Researcher: The target is a phosphohydrolase from Actinomycetes, possibly a single domain of it: MTVLVEDPIVDAVLDRYAETIGESLTDYRNHLYRAMNYQLRLLGMTEAPPEIALAWATHDIGIWTAGTWDYLDPSVALAEQLAPEFGVTDIARVRSMVAEHHKLRTVEDLWVETFRLGDRIDAFRGLYVWTGLERSDVREVVEALPYGGFHGFLLRTAGRWTLKHPLRPMPMLRW

The starting minibinder is: DRSEFLSYVRRLARLIENDDDPDKVSFRDFTFVLAVSADVIDDDDDDDDVDEVLAFMHLFFNRFL

Predicted starting complex, target first:
Amino acid sequence: MTVLVEDPIVDAVLDRYAETIGESLTDYRNHLYRAMNYQLRLLGMTEAPPEIALAWATHDIGIWTAGTWDYLDPSVALAEQLAPEFGVTDIARVRSMVAEHHKLRTVEDLWVETFRLGDRIDAFRGLYVWTGLERSDVREVVEALPYGGFHGFLLRTAGRWTLKHPLRPMPMLRW
Amino acid sequence: DRSEFLSYVRRLARLIENDDDPDKVSFRDFTFVLAVSADVIDDDDDDDDVDEVLAFMHLFFNRFL
């Protein structure tokens, strides 16, 4: 399958928040596109529906728009705010994809579950690949959308948060 | 220092892989790894170093979370 490297909704959101995301823009862009490709391949899709594109564009954006490692609620809020602008009709599904992408257990909705899995594959840099994808899928995606410094940034950000909140090091995890 | 940190991370990962003694790795160890990463992991870091921390985190999540 072709690696998807552009989407009009994703790019519109990222362009709008480019200054806020700052130096992390390229890394965040490549992360979300890698994870989106994993989700779409798990779904057998070659293009992102508007709900999926918006959910990926906003899923971690609270790191920068709200300046917090506790970024799920701010990310969901922005996704809901932007949904009417981009012709999204199933706002509940967008909300669920963003809100539940750090859930530790399987989710029943297929789009929400494949979103969660796609993000998790990329969170661990493709070291662990789940059923439905091959290592060649990860290799193709990473070749087109390099990791850069994204994961180092996440570890440093988690570390700074943990120094201030040692009892809640991963506030975005859900059970 | 960085080398000591990574040796510690590798040791924790090995302890988790040894199921015979699950009490040797705790939430405090996880918290410590994250906290130290703030100062040890930098922008031009070795991908292997990031991968080692991520491997530990994956093992910890699967075992304890």

Modeller: All structures and effects on binding here are computed predictions, not measurements.

Researcher: Binder Leu54, in helix 3, rests against target Phe124, Arg125 and His151. What does Leu54→Phe do?

Modeller: Predicted affinity falls sharply, so leucine stays. The ring reaches target Ala123 and Leu155 but leaves Arg125, and the binder's loop loses contacts with target Gly152 and Arg156. The extra bulk may shift how the binder sits.

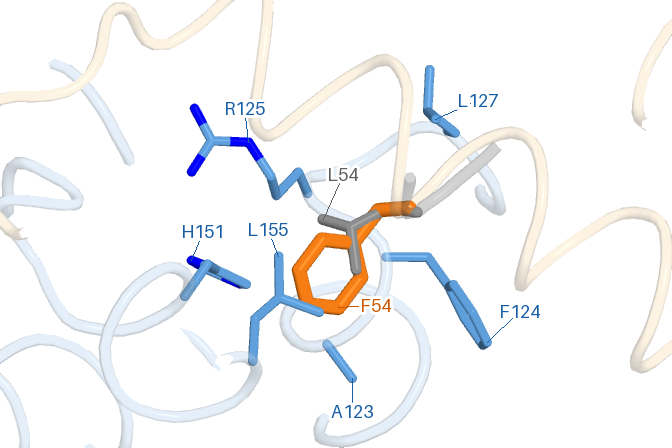
Leu54→Phe beside target Phe124, Arg125, His151 and Leu155, with the old side chain gray, the new one orange and target residues blue. Throughout, dashed lines are the polar contacts of just the one model drawn; a bond that most other predictions lack is treated as absent in the text.

Researcher: And Phe30→Lys, in helix 2, where the ring lies on target Pro169 and Met170?

Modeller: It ranks far lower, and the binder cannot be placed reliably. A charged side chain probably suits this nonpolar patch poorly.

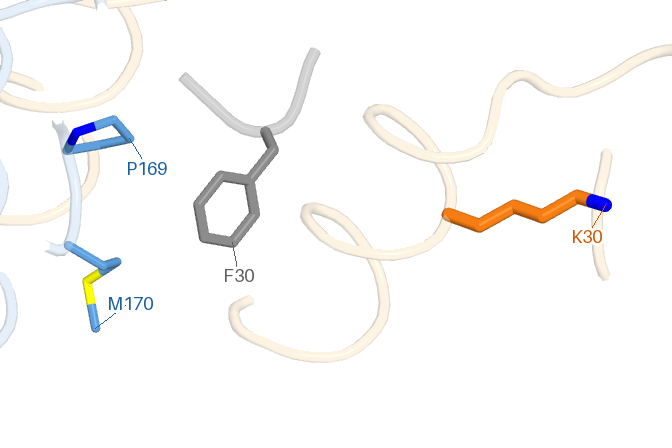
Phe30→Lys, overlaid on the parent's pose, near target Pro169 and Met170.

Researcher: Next is Phe27→Tyr/Ala38→Met/Val53→Phe/Leu54→Ile. Besides the Leu54 site, this involves Phe27 on target Pro169, Ala38 on target Gly159 and Arg160, and Val53 on target Leu155.

Modeller: This is a much poorer predicted binder, with no dependable arrangement. Crowding is plausible, but no single mutation can be blamed.

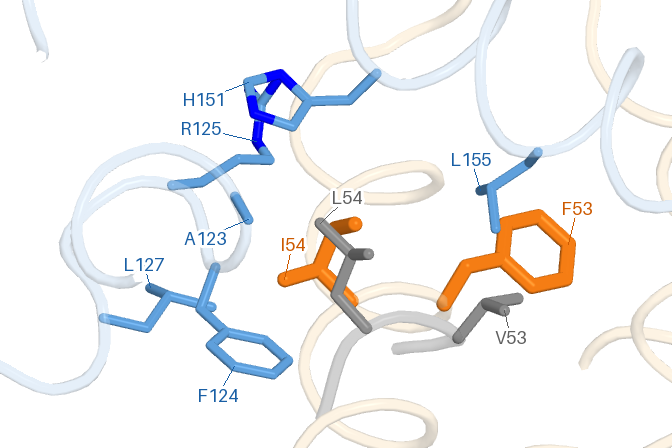
Leu54→Ile/Val53→Phe with target Phe124, His151 and Leu155.

Researcher: What about Asp20→Glu, in a binder loop with no lasting target contact?

Modeller: The predicted effect is neutral, and the parent sequence is kept. Glutamate preserves the charge and likewise makes no steady contact.

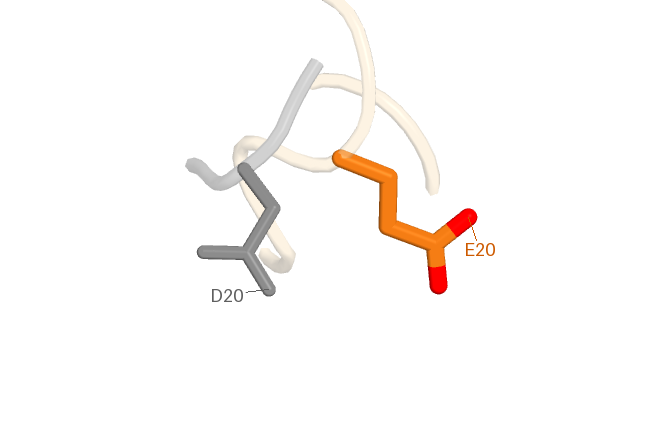
Asp20→Glu, with no target residue near enough to draw.

Researcher: How does Ala38→Asn/Asp42→Asn/Asp43→Glu/Asn62→Ser fare? Ala38 faces target Gly159 and Arg160. Asp42 makes a backbone hydrogen bond with target Arg156, Asp43 a salt bridge with it, and Asn62 grazes target Arg120.

Modeller: Predicted affinity falls. Asn38 adds contact with target Leu163, but both bonds to Arg156 go, and binder Glu43 lies near the like-charged target Glu23. Poorer electrostatics may be responsible, though the mutations are not separated.

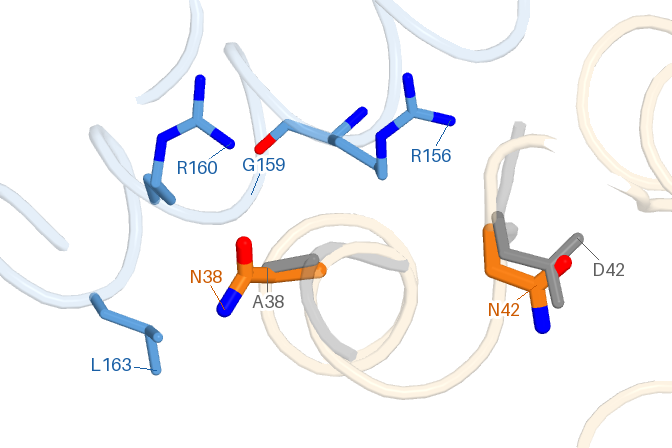
Ala38→Asn/Asp42→Asn with target Arg156, Gly159, Arg160 and Leu163.

Researcher: Binder Phe61, in helix 3, leans on target Phe124 and Leu173. What happens with Phe61→Leu?

Modeller: It ranks about level and is not adopted. Leucine keeps target Leu173 and loses Phe124, while binder Phe27 and Leu65 pick up target Leu167 and Leu104, respectively. The ring seems dispensable.

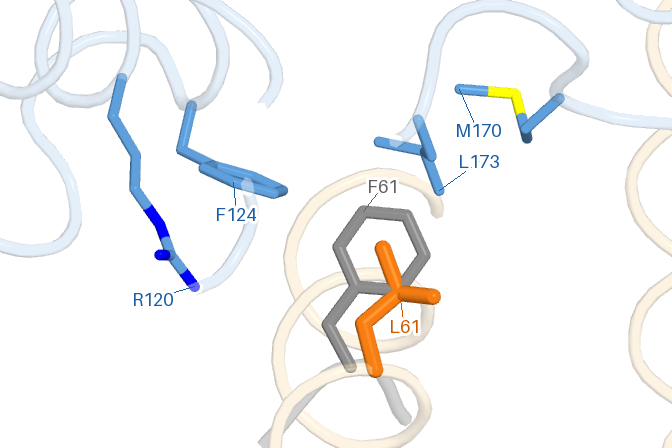
Phe61→Leu among target Arg120, Phe124, Met170 and Leu173.

Researcher: And Thr31→Tyr, where helix 2 meets target Thr162?

Modeller: The predicted effect is strongly negative. Tyrosine only brushes target Thr162 and Pro166, and binder Phe27 and Ile41 come away from target Pro169 and Gly152. The ring may be too large to let the helix lie close.

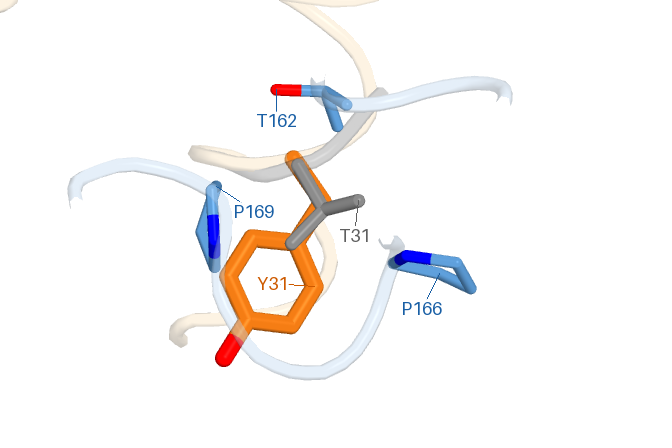
Thr31→Tyr near target Thr162, Pro166 and Pro169.

Researcher: Binder Asp47, in helix 3, lies against target Arg125 and forms a salt bridge with it. What does Asp47→Glu give?

Modeller: Predicted affinity is essentially unchanged, so aspartate stays. Glutamate makes the same interactions, suggesting that either acid can reach this flexible arginine.

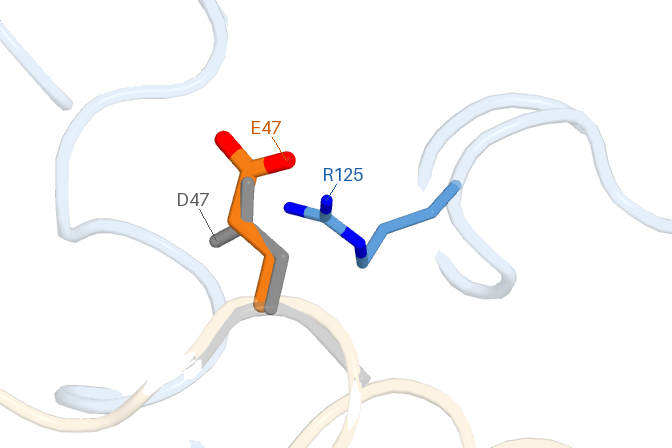
Asp47→Glu beside target Arg125.

Researcher: The next round is Phe27→Tyr/Phe30→Glu/Phe61→Leu/Asn62→Gly. The first two cover the target's Pro169 and Met170 patch, Phe61 meets target Phe124 and Leu173, and Asn62 skims target Arg120.

Modeller: It ranks much lower, and its placement is uncertain. Phe61→Leu was neutral alone, so suspicion falls on the others, especially the charge at position 30, without isolating it.

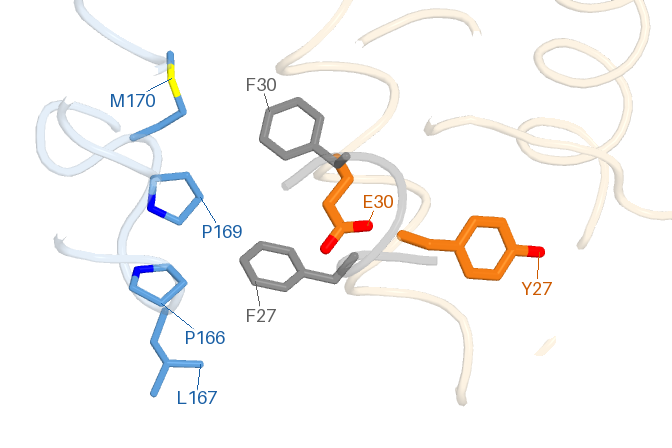
Phe27→Tyr/Phe30→Glu, overlaid on the parent's pose, near target Pro166, Leu167, Pro169 and Met170.

Researcher: What of Phe27→Leu/Phe30→Val/Asp42→Val/Asp51→Asn? Along with those rings and Asp42's bond to target Arg156, it involves Asp51, which pairs with target Arg125 and touches Leu127.

Modeller: This is a poorer predicted binder. Leu27 hardly reaches target Pro169, Val30 has no steady contact, and Val42 only grazes target Arg156. Asn51 trades the salt bridge for a hydrogen bond. Reduced nonpolar coverage and lost charge pairing could both contribute.

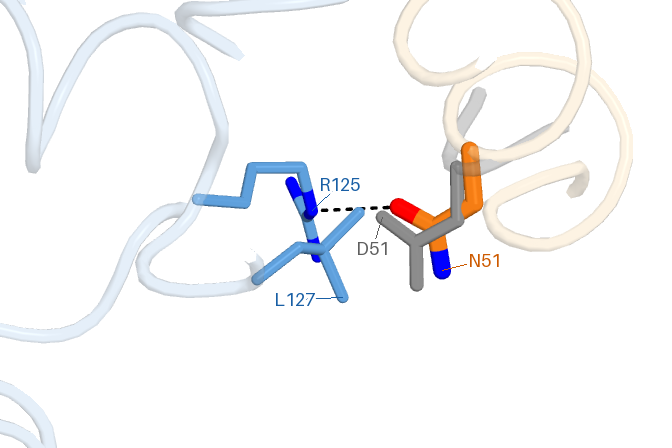
Asp51→Asn with target Arg125 and Leu127.

Researcher: Then Phe27→His/Ala38→Val/Asp47→Lys/Leu54→Arg. In order, the old residues meet target Pro169, Gly159 and Arg160, Arg125, and the site between Phe124 and His151.

Modeller: Predicted affinity falls steeply, with no trustworthy complex. Lysine would face a positive arginine, and Arg54 would bring charge into a largely nonpolar site, but these are inferences from a combined change.

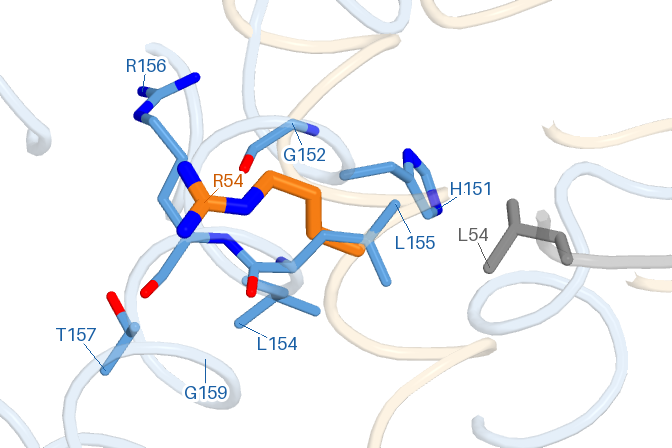
Leu54→Arg, overlaid on the parent's pose, with target His151, Gly152, Leu155 and Arg156.

Researcher: How about Leu34→His/Ile41→Leu/Ala55→Trp/Met57→Tyr? Leu34 sits on target Thr162 and Met170, and Ile41 on target Gly152. Ala55 just reaches target Tyr128, and Met57 skims target Phe124 and Leu155.

Modeller: That ranks far lower, and no clear binding mode emerges. A more polar residue at 34 or larger rings on helix 3 might disrupt the fit; this round cannot tell which.

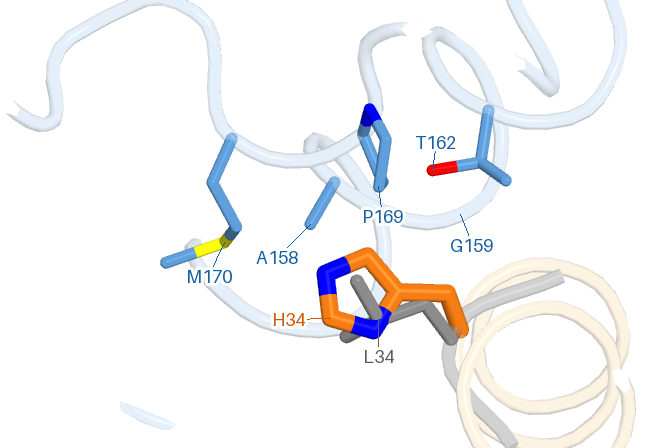
Leu34→His among target Ala158, Gly159, Thr162, Pro169 and Met170.

Researcher: What does Leu54→Tyr do, replacing the leucine against target Phe124, Arg125 and His151?

Modeller: The predicted effect is large and negative. Like phenylalanine, tyrosine gains target Ala123 and Leu155 and leaves Arg125. It also hydrogen-bonds to the target's His151 backbone, while binder Asp51 loses target Leu127. The added contacts apparently cannot offset an ill-fitting shape.

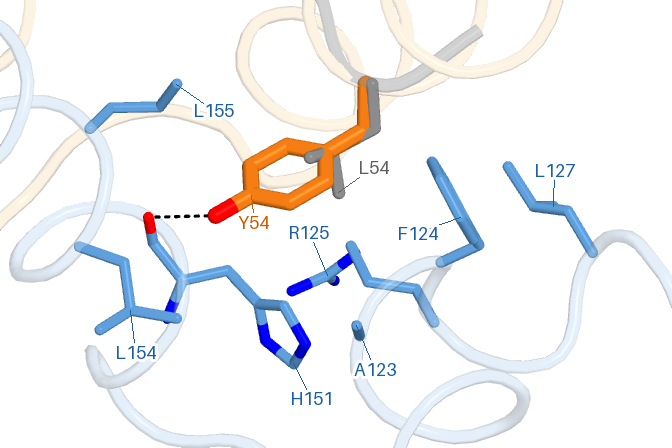
Leu54→Tyr with target Ala123, Phe124, Arg125, His151 and Leu155.

Researcher: And Leu54→Asp at that same site?

Modeller: It is a far poorer predicted binder, with no reliable placement. Burying a short, charged side chain is probably costly. Together with the aromatic variants, this suggests that both shape and nonpolar character matter here.

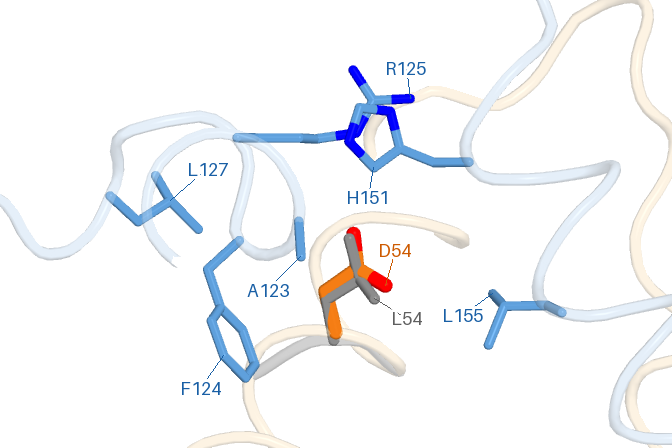
Leu54→Asp with target Phe124, Arg125, His151 and Leu155.

Researcher: Next comes Phe30→Arg/Ala35→Trp/Leu54→Tyr/His58→Glu. Beyond the familiar Phe30 and Leu54 sites, Ala35 touches target Leu163, and His58 lies on target Phe124 and Tyr128.

Modeller: Predicted affinity falls a long way, and the binder's position is unresolved. Leu54→Tyr was damaging alone and could suffice, so little can be said about the rest.

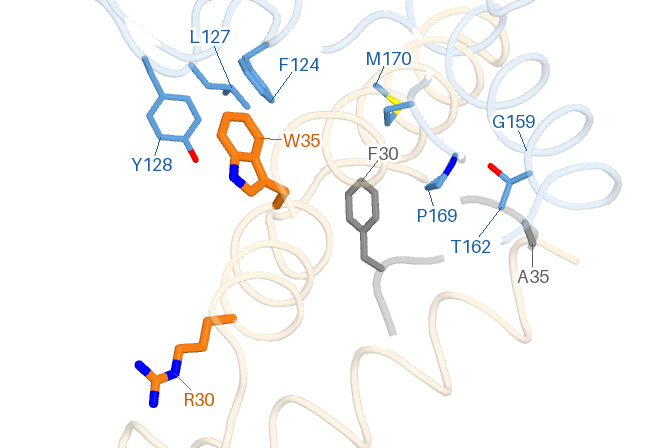
Ala35→Trp/Phe30→Arg, overlaid on the parent's pose, with target Gly159, Thr162, Pro169 and Met170.

Researcher: What about Asp42→Glu, at the loop residue with the backbone hydrogen bond to target Arg156?

Modeller: It ranks about the same and is not carried forward. Glutamate only brushes that arginine, so the hydrogen bond appears to matter little by itself.

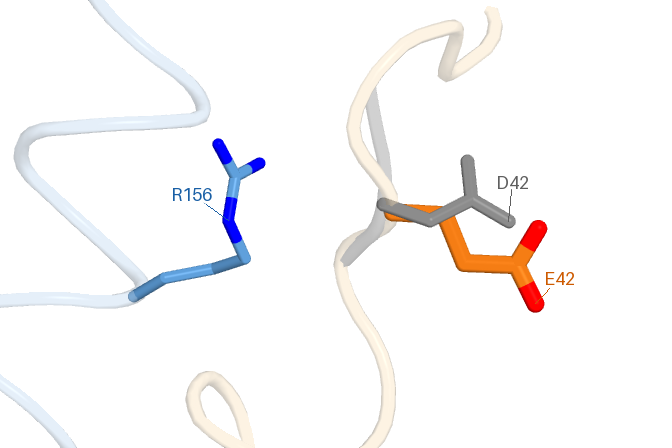
Asp42→Glu beside target Arg156.

Researcher: Binder Ser37, in helix 2, rests on target Leu155. How does Ser37→Leu do?

Modeller: The predicted effect is negative, so the parent sequence is still the starting one. Leucine keeps that contact, and binder Leu34 and Ile41 gain target Pro169 and Arg156, but binder Val50 loses target His151. The larger side chain may nudge the helices, though the contacts give no clear explanation.

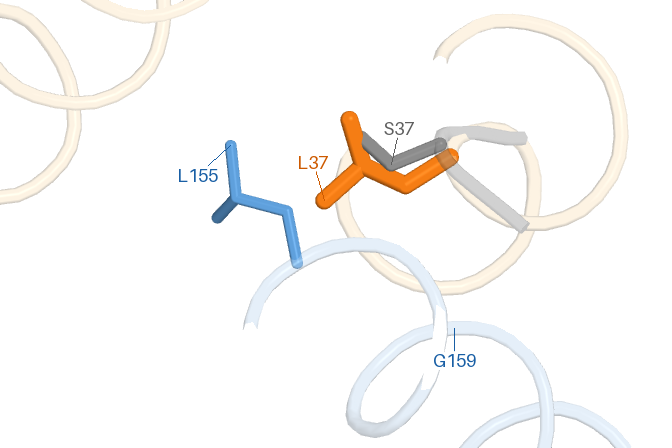
Ser37→Leu near target Leu155 and Gly159.

Researcher: And Phe61→Gln, replacing the ring on target Phe124 and Leu173?

Modeller: Predicted affinity rises, and this becomes the parent sequence. Glutamine only lightly touches target Leu104, Arg120 and Phe124, so its contacts do not explain the gain. Since leucine was neutral, a polar side chain may suit this spot near the arginine better than a nonpolar one.

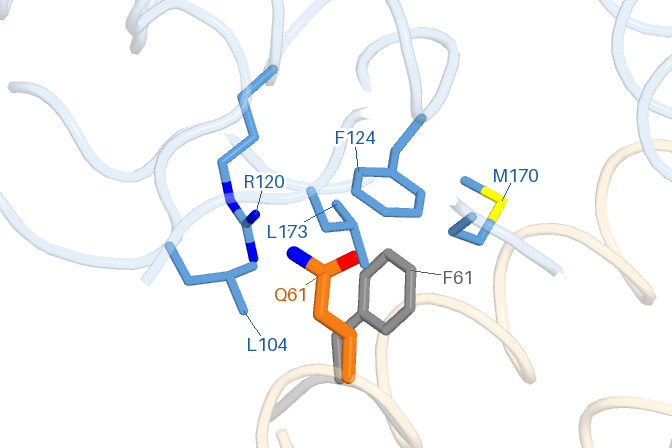
Phe61→Gln among target Leu104, Arg120, Phe124, Met170 and Leu173.

Researcher: On that parent, what does Val50→Ile/Glu52→Ala/Ala55→Ser/His58→Phe do? Val50 meets target His151, Glu52 has no steady partner on the target, Ala55 grazes target Tyr128, and His58 lies on target Phe124 and Tyr128.

Modeller: It is a better predicted binder, and all four mutations are kept. Phe58 retains the histidine's partners and adds target Trp130, while Ser55 hydrogen-bonds to target Tyr128. Ile50 makes only glancing contacts, and Ala52 no steady ones. Binder Leu54 gains target Leu155, binder Asn62 loses a hydrogen bond to target Arg120, and binder Asp51 sits less closely against target Arg125 but keeps its salt bridge. A better match to the target's aromatic patch is a plausible reason, though no mutation is isolated.

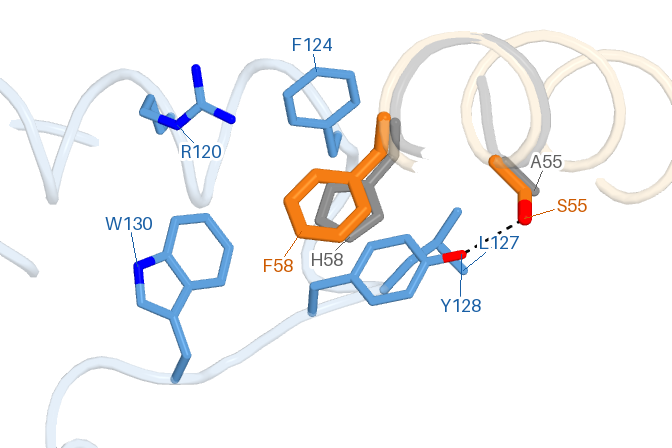
His58→Phe/Ala55→Ser with target Phe124, Tyr128 and Trp130.

Researcher: Which design ranks highest overall?

Modeller: That one, carrying Val50→Ile/Glu52→Ala/Ala55→Ser/His58→Phe/Phe61→Gln. It ranks higher than the start, and its interface is predicted with confidence. Its sequence is: DRSEFLSYVRRLARLIENDDDPDKVSFRDFTFVLAVSADVIDDDDDDDDIDAVLSFMFLFQNRFL

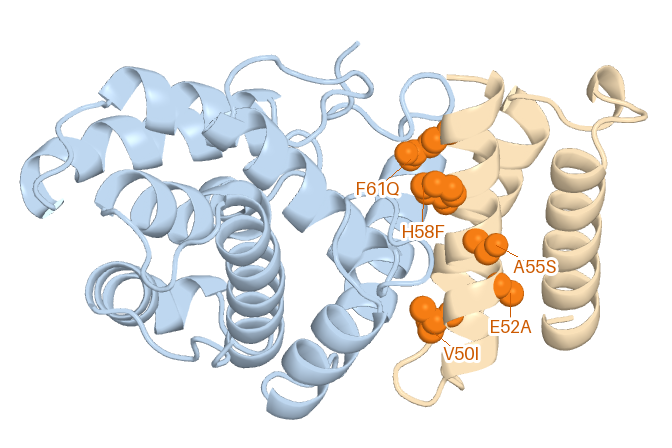
The final complex, with the target pale blue, the binder pale orange and side chains that differ from the start as orange spheres.

Researcher: What does this target want from a binder?

Modeller: The predictions favor two helices with closely fitted, mostly nonpolar faces, flanked by acidic residues. On helix 2, binder Phe27, Phe30 and Leu34 cover the target's Pro169 and Met170 patch. Small residues are preferred at binder positions 31 and 37, and possibly at 35 and 38, which changed only in combinations.

On helix 3, leucine is favored at 54, between target Phe124, His151 and Leu155, and glutamine at 61. Binder Phe58 and Ser55 complement the aromatic patch around target Tyr128, although their support comes from a combined change. Binder Asp47 and Asp51 pair with target Arg125, with glutamate equally acceptable at 47, and binder Asp43 pairs with target Arg156.

The predictions disfavor charge at binder positions 30 and 54, aromatic rings at 31 and 54, and leucine at 37. Less directly, they also argue against giving up the salt bridges to the target's arginines.